Designing a minibinder against the bacterial endoribonuclease YbeY

Target sequence: MFKYQIITNPNFLIDEEIIKNIFLEVDNIIDKKQNGILNIVFVTLDEIQKLNKDYRQKDYATDVLSFHYFLDFLLVKDDEIAGELIFAEEKIISQGIEYGLGTQKEFYKLLIHSILHILGFDHEIDSDYEIMQNYENVIWNKIFDKN

Starting binder: MSKEEEAEKLKEEIKKMMKLIEFFIKIHKKQGSKAAEKLEKLLNGYKKMLEMALDSGDIEIMKEILELMKKILQAN

In silico complex, binder last:
């Protein structure tokens, strides 16, 4: 199971119990190795645009970028940093209003998405997009759908 | 694309990758944790591999190292 560390604090409230449950459900549902620590980093829109411009792979969302440091997470020890999950804080706030989830739930939606992406799920091919979306929905429903 | 154009593209991509590694070293330098120290050592190793590839000027070496670094650092 991935551990996490919040490197920079956003200007909105985060419930770390929800984050812990997201990592737990991803570990339970996704049959891939998930060793080490993922850094959660909040950046400005200008900072993520610069990162996205210089290092973007095709068809990435501009609201989150992910990087890893190893070829395979099996090679990662539990006390090692495995990767970075980088979020555009301003984009989360604006998307939370536009899509109606609010800032916190929009962040949790993007967190699930970014973890699946760093695990190698891709949305460039139609069949892979449907598989990734189904996992996202299952994980979301386990966290938020109690009735 | 000519071999000269290919070599210049590869050098540019290697320089961008080295700047990405420098960015990650910089953001972790202030943390002071054992995990951050391990990561800095790992990233410095990757930076050295890229520097050696760049200094070689050899298209096949630059391709191989760049492909490896992309697999290691960038999610698909």
């Amino acid at each position: 199971m991935f551990k996490y560390q919040i490197i920079t604090n956003p200007n909105f409230l985060i419930d770390e119990e929800i984050i812990k449950n997201i990592f737990l459900e991803v570990d339970n549902i996704i049959d891939k190795k998930q060793n080490g620590i993922l850094n959660i980093v909040f950046v400005t829109l200008d900072e993520i645009q610069k990162l996205n411009k210089d290092y973007r792979q095709k068809d990435y969302a501009t609201d989150v970028l992910s990087f890893h440091y190893f070829l395979d997470f099996l090679l990662v020890k539990d006390d090692e940093i495995a990767g970075e999950l980088i979020f555009a804080e301003e984009k989360i706030i604006s998307q939370g209003i536009e899509y109606g989830l609010g800032t916190q739930k929009e962040f949790y939606k993007l967190l699930i998405h970014s973890i699946l992406h760093i695990l190698g799920f891709d949305h460039e091919i139609d069949s892979d997009y449907e598989i990734m979306q189904n996992y996202e929905n299952v994980i979301w429903n386990k966290i938020f759908d109690k009735n | 694309m000519s071999k000269e154009e290919e070599a210049e593209k590869l050098k540019e991509e290697i320089k961008k990758m080295m700047k990405l590694i420098e960015f990650f070293i910089k953001i972790h330098k202030k943390q002071g944790s054992k995990a951050a120290e391990k990561l800095e050592k790992l990233l410095n190793g990757y930076k050295k591999m890229l520097e050696m590839a760049l200094d070689s000027g050899d298209i096949e070496i630059m391709k191989e190292i760049l492909e490896l670094m992309k697999k290691i650092l960038q999610a698909n």

All structures and binding outcomes here are computed predictions, not experimental measurements.

1. What happens when the starting binder takes Lys16Asn in helix 1, Lys71Arg in helix 3 and Gln74Phe in the loop after it? Result: predicted affinity rises. Gln74 only grazed the target, whereas Phe74 lays its ring against target Tyr55 and Phe67, a plausible source of the gain. Arg71 settles against target Leu71, and binder Ala75 reaches target Ser66, His117 and Ile118, while Asn16 gives up a backbone hydrogen bond to target Tyr55. All three changes carry forward in the running best.

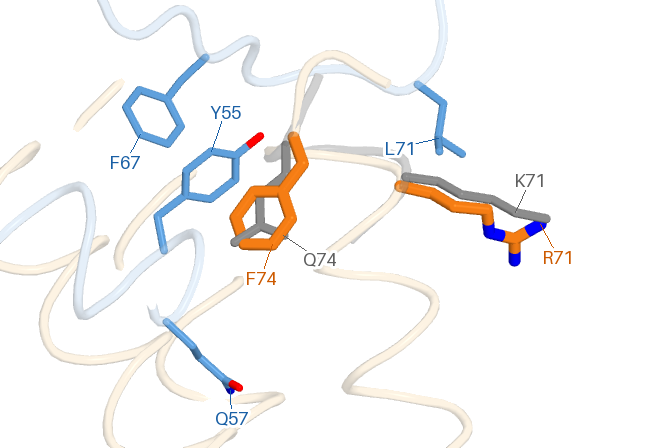
Gln74Phe and Lys71Arg near target Tyr55, Phe67 and Leu71, with old side chains gray, new ones orange and target residues blue. Throughout, dashed lines are the polar contacts of just the one model drawn; some don't hold up in repeat predictions, and the text doesn't count them.

2. How does the binder respond to Ile72Val in helix 3 and Ala75Pro in the final loop? Result: it ranks better, and both changes stay. Pro75 adds target His68 to the contacts alanine made, and its ring may steady the loop. The smaller Val72 loses target Phe70 but still touches Tyr69 and Leu71 and keeps a backbone hydrogen bond to His68.

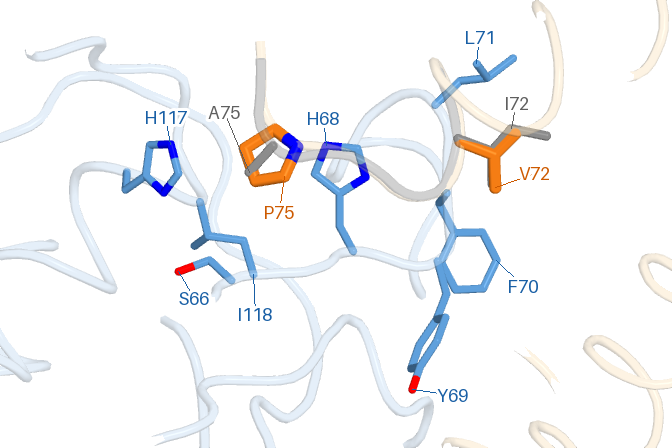
Ala75Pro and Ile72Val beside target Ser66, His68, Tyr69, Leu71 and His117.

3. What follows from Leu20Ile in helix 1 and Leu39Ala in helix 2? Result: the modelled interface improves, giving a new running best. Leu20 touched target Tyr55 and Phe67; Ile20 also reaches Leu51 and Asp54, suggesting a fuller fit. Ala39 keeps target Ile81 but releases Tyr69, which now hydrogen-bonds to binder His28 as that histidine leaves target Asn39. Either change could be responsible.

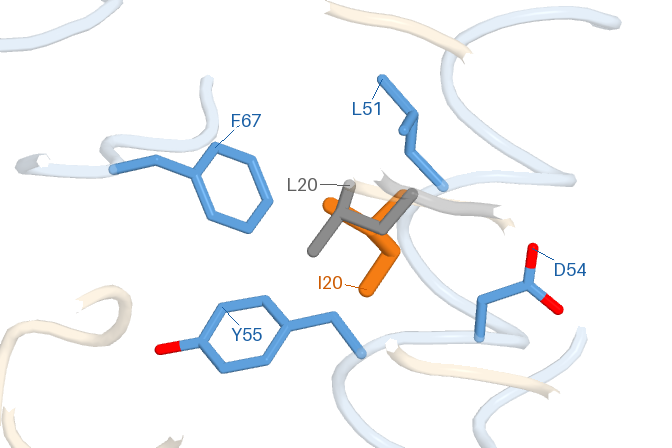
Leu20Ile among target Leu51, Asp54, Tyr55 and Phe67.

4. Do Asn44Arg and Asp55Glu, both in binder helix 2, make a difference? Result: the ranking is essentially unchanged, and neither is kept. Neither position has a steady target contact before or after, which probably explains why the added charge and length count for so little.

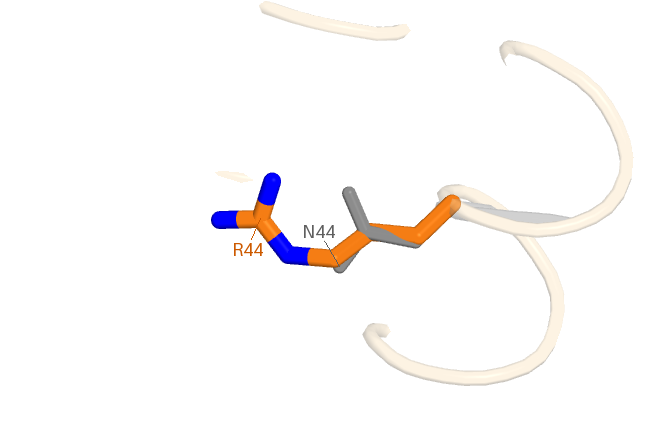
Asn44Arg, with no target residue close enough to be drawn.

5. What about Tyr46Phe in helix 2, Leu73Phe in helix 3 and Pro75Ala in the loop? Result: predicted affinity falls sharply, so the running best stands. Without its hydroxyl, Phe46 cannot hydrogen-bond to the backbone of target Tyr69. Ala75 forms backbone hydrogen bonds but abandons proline's packing on target Ser66, His68, His117 and Ile118. Phe73 adds a contact with target Phe67, apparently too little to compensate.

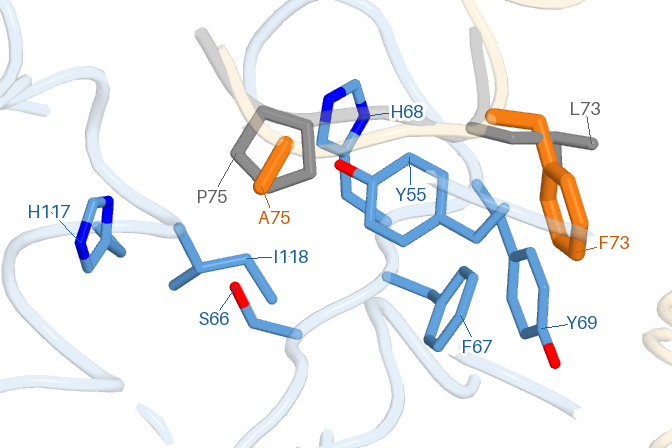
Pro75Ala and Leu73Phe near target Ser66, Phe67, His68, Tyr69 and His117.

6. How does the design fare with Ile20Gln in helix 1 and Leu73Ala in helix 3? Result: it ranks far worse and is discarded. Polar Gln20 holds none of isoleucine's contacts, and the short Ala73 loses both the packing on target Tyr69 and the backbone hydrogen bond with His68. The binder shifts on the target, as might be expected when two hydrophobic supports go at once.

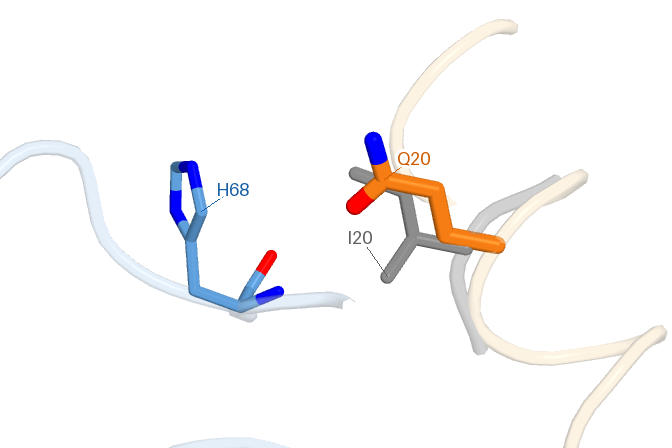
Ile20Gln with target His68, the old binder laid onto the new pose.

7. What do Lys19Phe and Phe24Asp do in helix 1? Result: the modelled interface deteriorates badly, and both are dropped. Phe24 nestled among target Phe67, Tyr69, Glu84 and Ile86. Asp24 hydrogen-bonds to Tyr69 but sacrifices that packing and puts a negative charge beside Glu84, the likelier cause of the decline. Phe19 trades target Asp54 for Lys50 and Leu51.

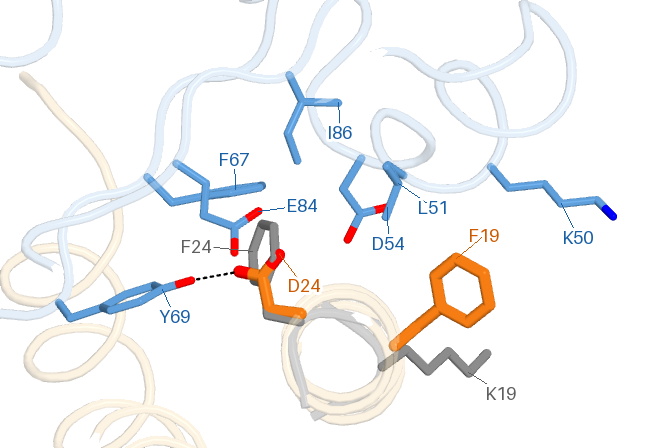
Phe24Asp and Lys19Phe with target Lys50, Leu51, Phe67, Tyr69 and Glu84.

8. Where do Glu13Asp and Lys19Ser in helix 1, Leu43Val in helix 2 and Phe74Tyr in the loop lead? Result: predicted affinity rises, and all four enter the running best. Lys19 merely leaned on target Asp54, whereas the hydroxyl-bearing Ser19 hydrogen-bonds to both Lys50 and Asp54, which may help. The other three largely repeat their predecessors' contacts: Asp13 skims target Gln57, Val43 touches Tyr69, and Tyr74 lies on Tyr55 and Phe67. Elsewhere, binder Ile27 gains target Ile7 and Val41, while binder Lys38 loses its salt bridge to target Asp79.

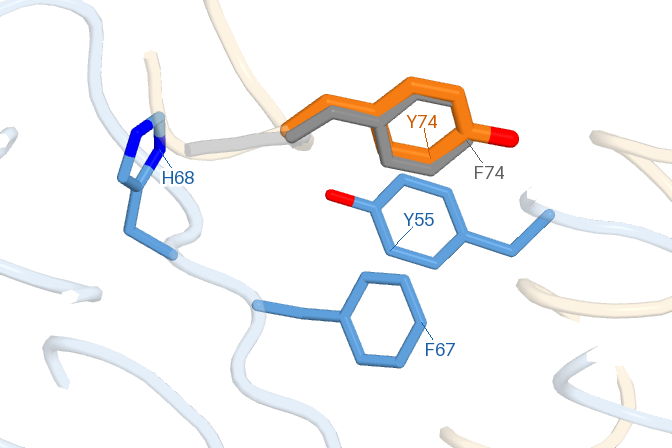
Phe74Tyr beside target Tyr55, Phe67 and His68.

9. What comes of Lys30Arg in helix 1 and Asn76Asp at the binder's C-terminus? Result: predicted affinity holds about level, and the running best stays. Both old residues only brushed the target. Arg30 now rests on target Thr8, and Asp76 gains hydrogen bonds to target Tyr55 and His117 and a salt bridge to Arg56. Repulsion from target Asp122, or the cost of shedding water, may cancel these gains.

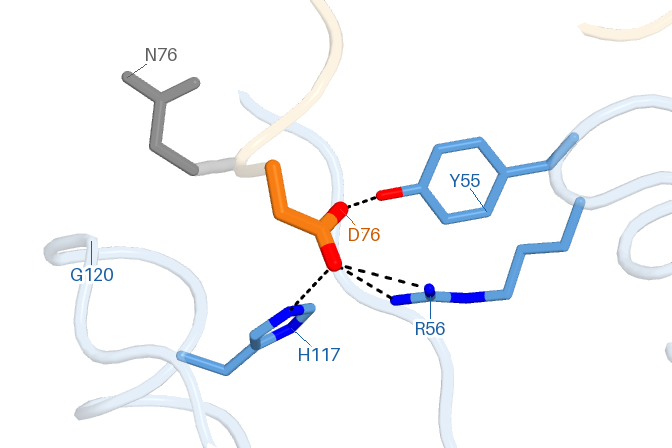
Asn76Asp near target Tyr55, Arg56, His117 and Gly120.

10. How do Tyr74Ile and Pro75Val affect the final loop? Result: the candidate ranks much worse and is set aside. Ile74 loses the packing on target Tyr55 and Phe67, suggesting that a branched aliphatic chain is a poor substitute for a flat ring. Val75 retains target Ser66 and Phe67 and gains a backbone hydrogen bond to Tyr55, but lets go of His68, His117 and Ile118.

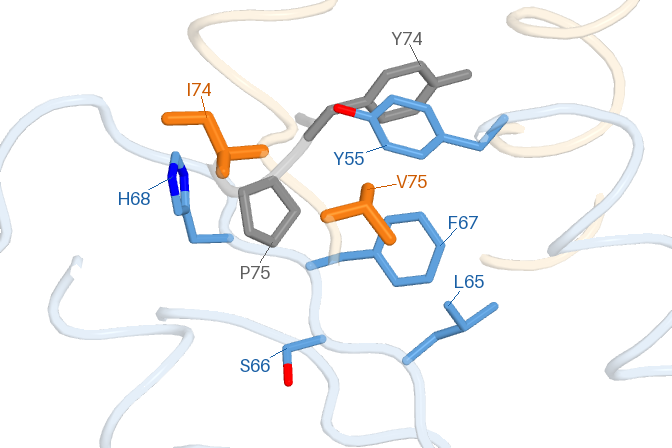
Pro75Val and Tyr74Ile near target Tyr55, Ser66, Phe67 and His68, the old binder laid onto the new pose.

11. What is the effect of Phe23Glu in helix 1 with Tyr46Phe in helix 2? Result: the ranking drops steeply, and neither change survives. The binder can no longer be placed reliably, so its new contacts are unknown. Phe23 had covered target Leu51 and Ile86, a greasy patch unlikely to welcome a carboxylate, and Phe46 again lacks the hydroxyl that bonded to the target backbone.

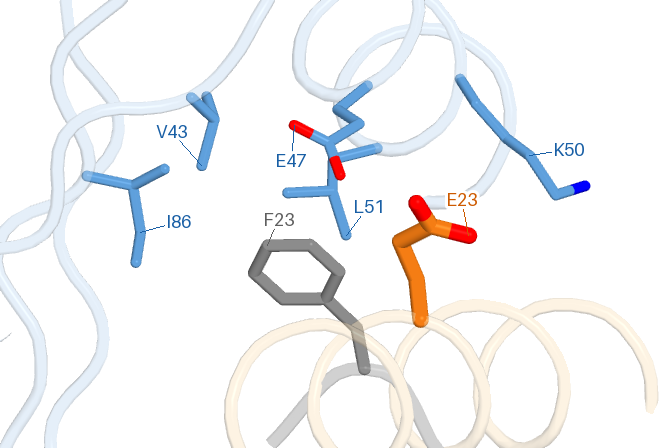
Phe23Glu with target Val43, Glu47, Leu51 and Ile86.

12. What happens with Asn16Val in helix 1, Arg71Lys in helix 3 and Asn76Gln at the C-terminus? Result: there is a large fall in predicted affinity, and the candidate is dropped. Val16 still touches target Asp54, but Lys71 loosens the contact with target Leu71. Gln76 gains a backbone hydrogen bond with target Ser66 and packs on His117. Meanwhile binder Ile20 loses target Leu51 and Phe67, and binder Ser19 loses its bond to target Lys50. Helix 1 may be less well seated, though the contacts do not reveal which change is responsible.

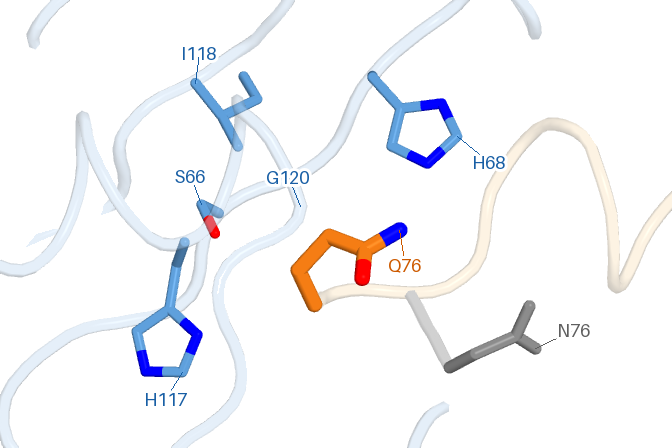
Asn76Gln near target Ser66, His68 and His117, the old binder laid onto the new pose.

13. What do Lys38Tyr in helix 2 and Tyr74Val in the loop bring? Result: the modelled interface deteriorates severely, leaving the running best in place. Lys38 had a salt bridge to target Glu80, despite sitting near the like-charged Lys77; Tyr38 makes no lasting contact. Val74 touches target His68 instead of Tyr55 and Phe67, and binder Val72 loses its backbone hydrogen bonds. As in candidate 10, losing the ring at 74 is a likely contributor.

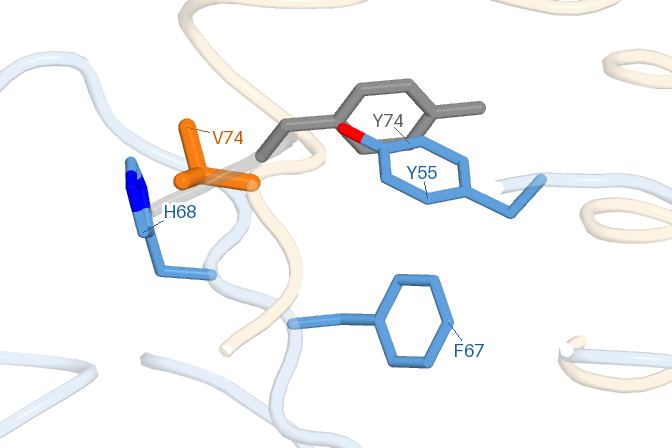
Tyr74Val beside target Tyr55, Phe67 and His68.

14. How do Lys38Gly and Leu42Arg play out in helix 2? Result: the pair ranks worse and is not kept. Gly38 gives up the salt bridge to target Glu80, and Arg42 takes it over while still lying against target Phe70. Since the charge pairing survives, the cost may come from glycine's poor helix propensity or from arginine covering the ring less well than leucine.

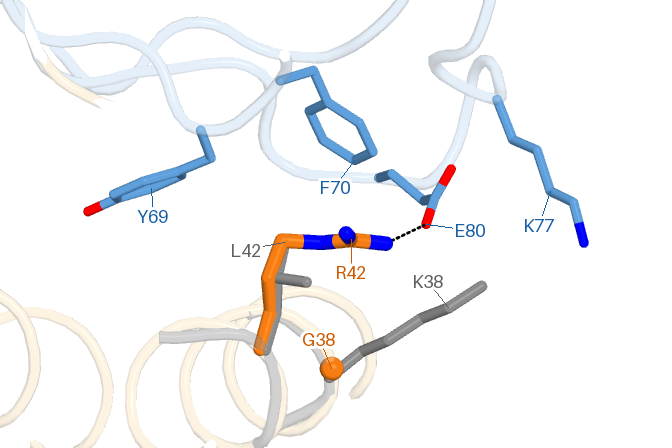
Leu42Arg and Lys38Gly near target Phe70, Lys77 and Glu80.

15. What results from Phe23Val and Gln31Leu in helix 1 together with Pro75Ala in the loop? Result: predicted affinity falls steeply, and none is retained. No dependable binding arrangement emerges, so only the old contacts offer clues. Valine may be too small to span target Leu51 and Ile86, leucine cannot reproduce glutamine's side-chain hydrogen bond to target Asn39, and alanine lacks the ring that packed near target His117 and Ile118.

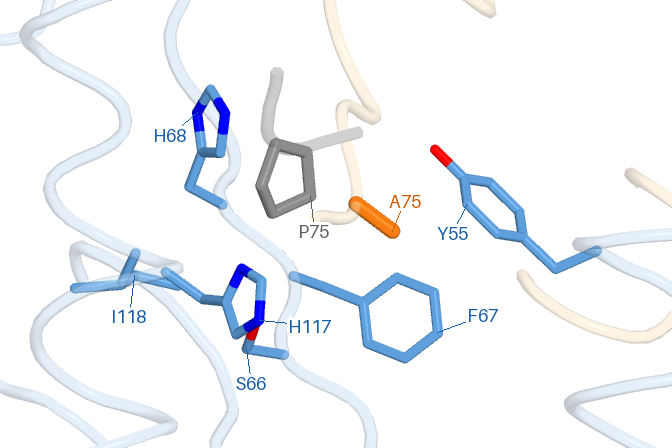
Pro75Ala with target Ser66, Phe67, His68, His117 and Ile118.

16. What about Phe24Leu and His28Gln in helix 1, Leu73Ile in helix 3 and Tyr74Phe in the loop? Result: this candidate ranks worse, and the running best remains. Leu24 still touches target Phe67, Tyr69 and Glu84, and Phe74 still covers Tyr55 and Phe67. Gln28 keeps the hydrogen bonds to target Tyr69 and Glu84 but loses histidine's packing on Tyr69, while Ile73 moves from Tyr69 to Phe67. Thinner coverage of that tyrosine may explain the decline, though the contacts change only modestly.

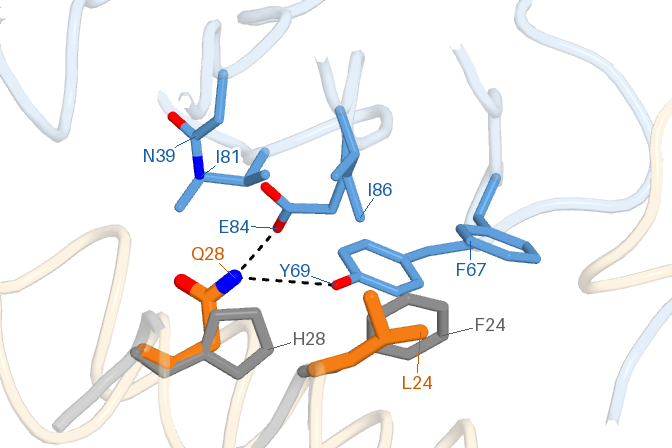
Phe24Leu and His28Gln near target Phe67, Tyr69, Glu84 and Ile86.

The overall best is candidate 8, which also carries the changes from candidates 1 to 3. It ranks far better than the start, and its interface is predicted with confidence.

Final binder: MSKEEEAEKLKEDIKNMMSIIEFFIKIHKKQGSKAAEKAEKLVNGYKKMLEMALDSGDIEIMKEILELMKRVLYPN

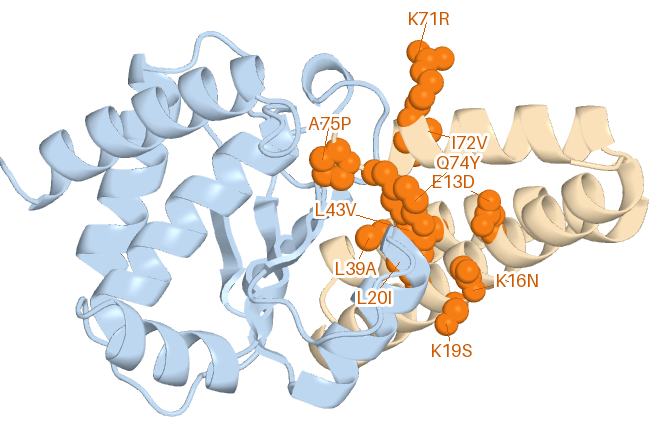
The whole final complex, with the target pale blue, the binder pale orange and side chains that differ from the start as orange spheres.

What does YbeY want from a binder? Because the changes came in groups, each preference is an inference. The predictions favor a hydrophobic face on helix 1, with Ile20, Phe23 and Phe24 covering target Leu51, Tyr55, Phe67, Tyr69 and Ile86. They also favor Val72 and Leu73 against the target's His68 to Leu71 stretch, an aromatic ring at binder position 74 on target Tyr55 and Phe67, and proline at 75 against target His117 and Ile118. Around this core, they favor specific polar pairings from binder to target: Ser19 with Lys50 and Asp54, His28 with Tyr69 and Glu84, Lys38 with Glu80, and Tyr46 with the Tyr69 backbone.

The predictions argue against polar or acidic side chains at binder positions 20, 23 and 24, branched aliphatic residues at 74, replacing Pro75, and removing the Tyr46 hydroxyl. Extra charge away from the interface or at the binder's tip brings no clear predicted benefit.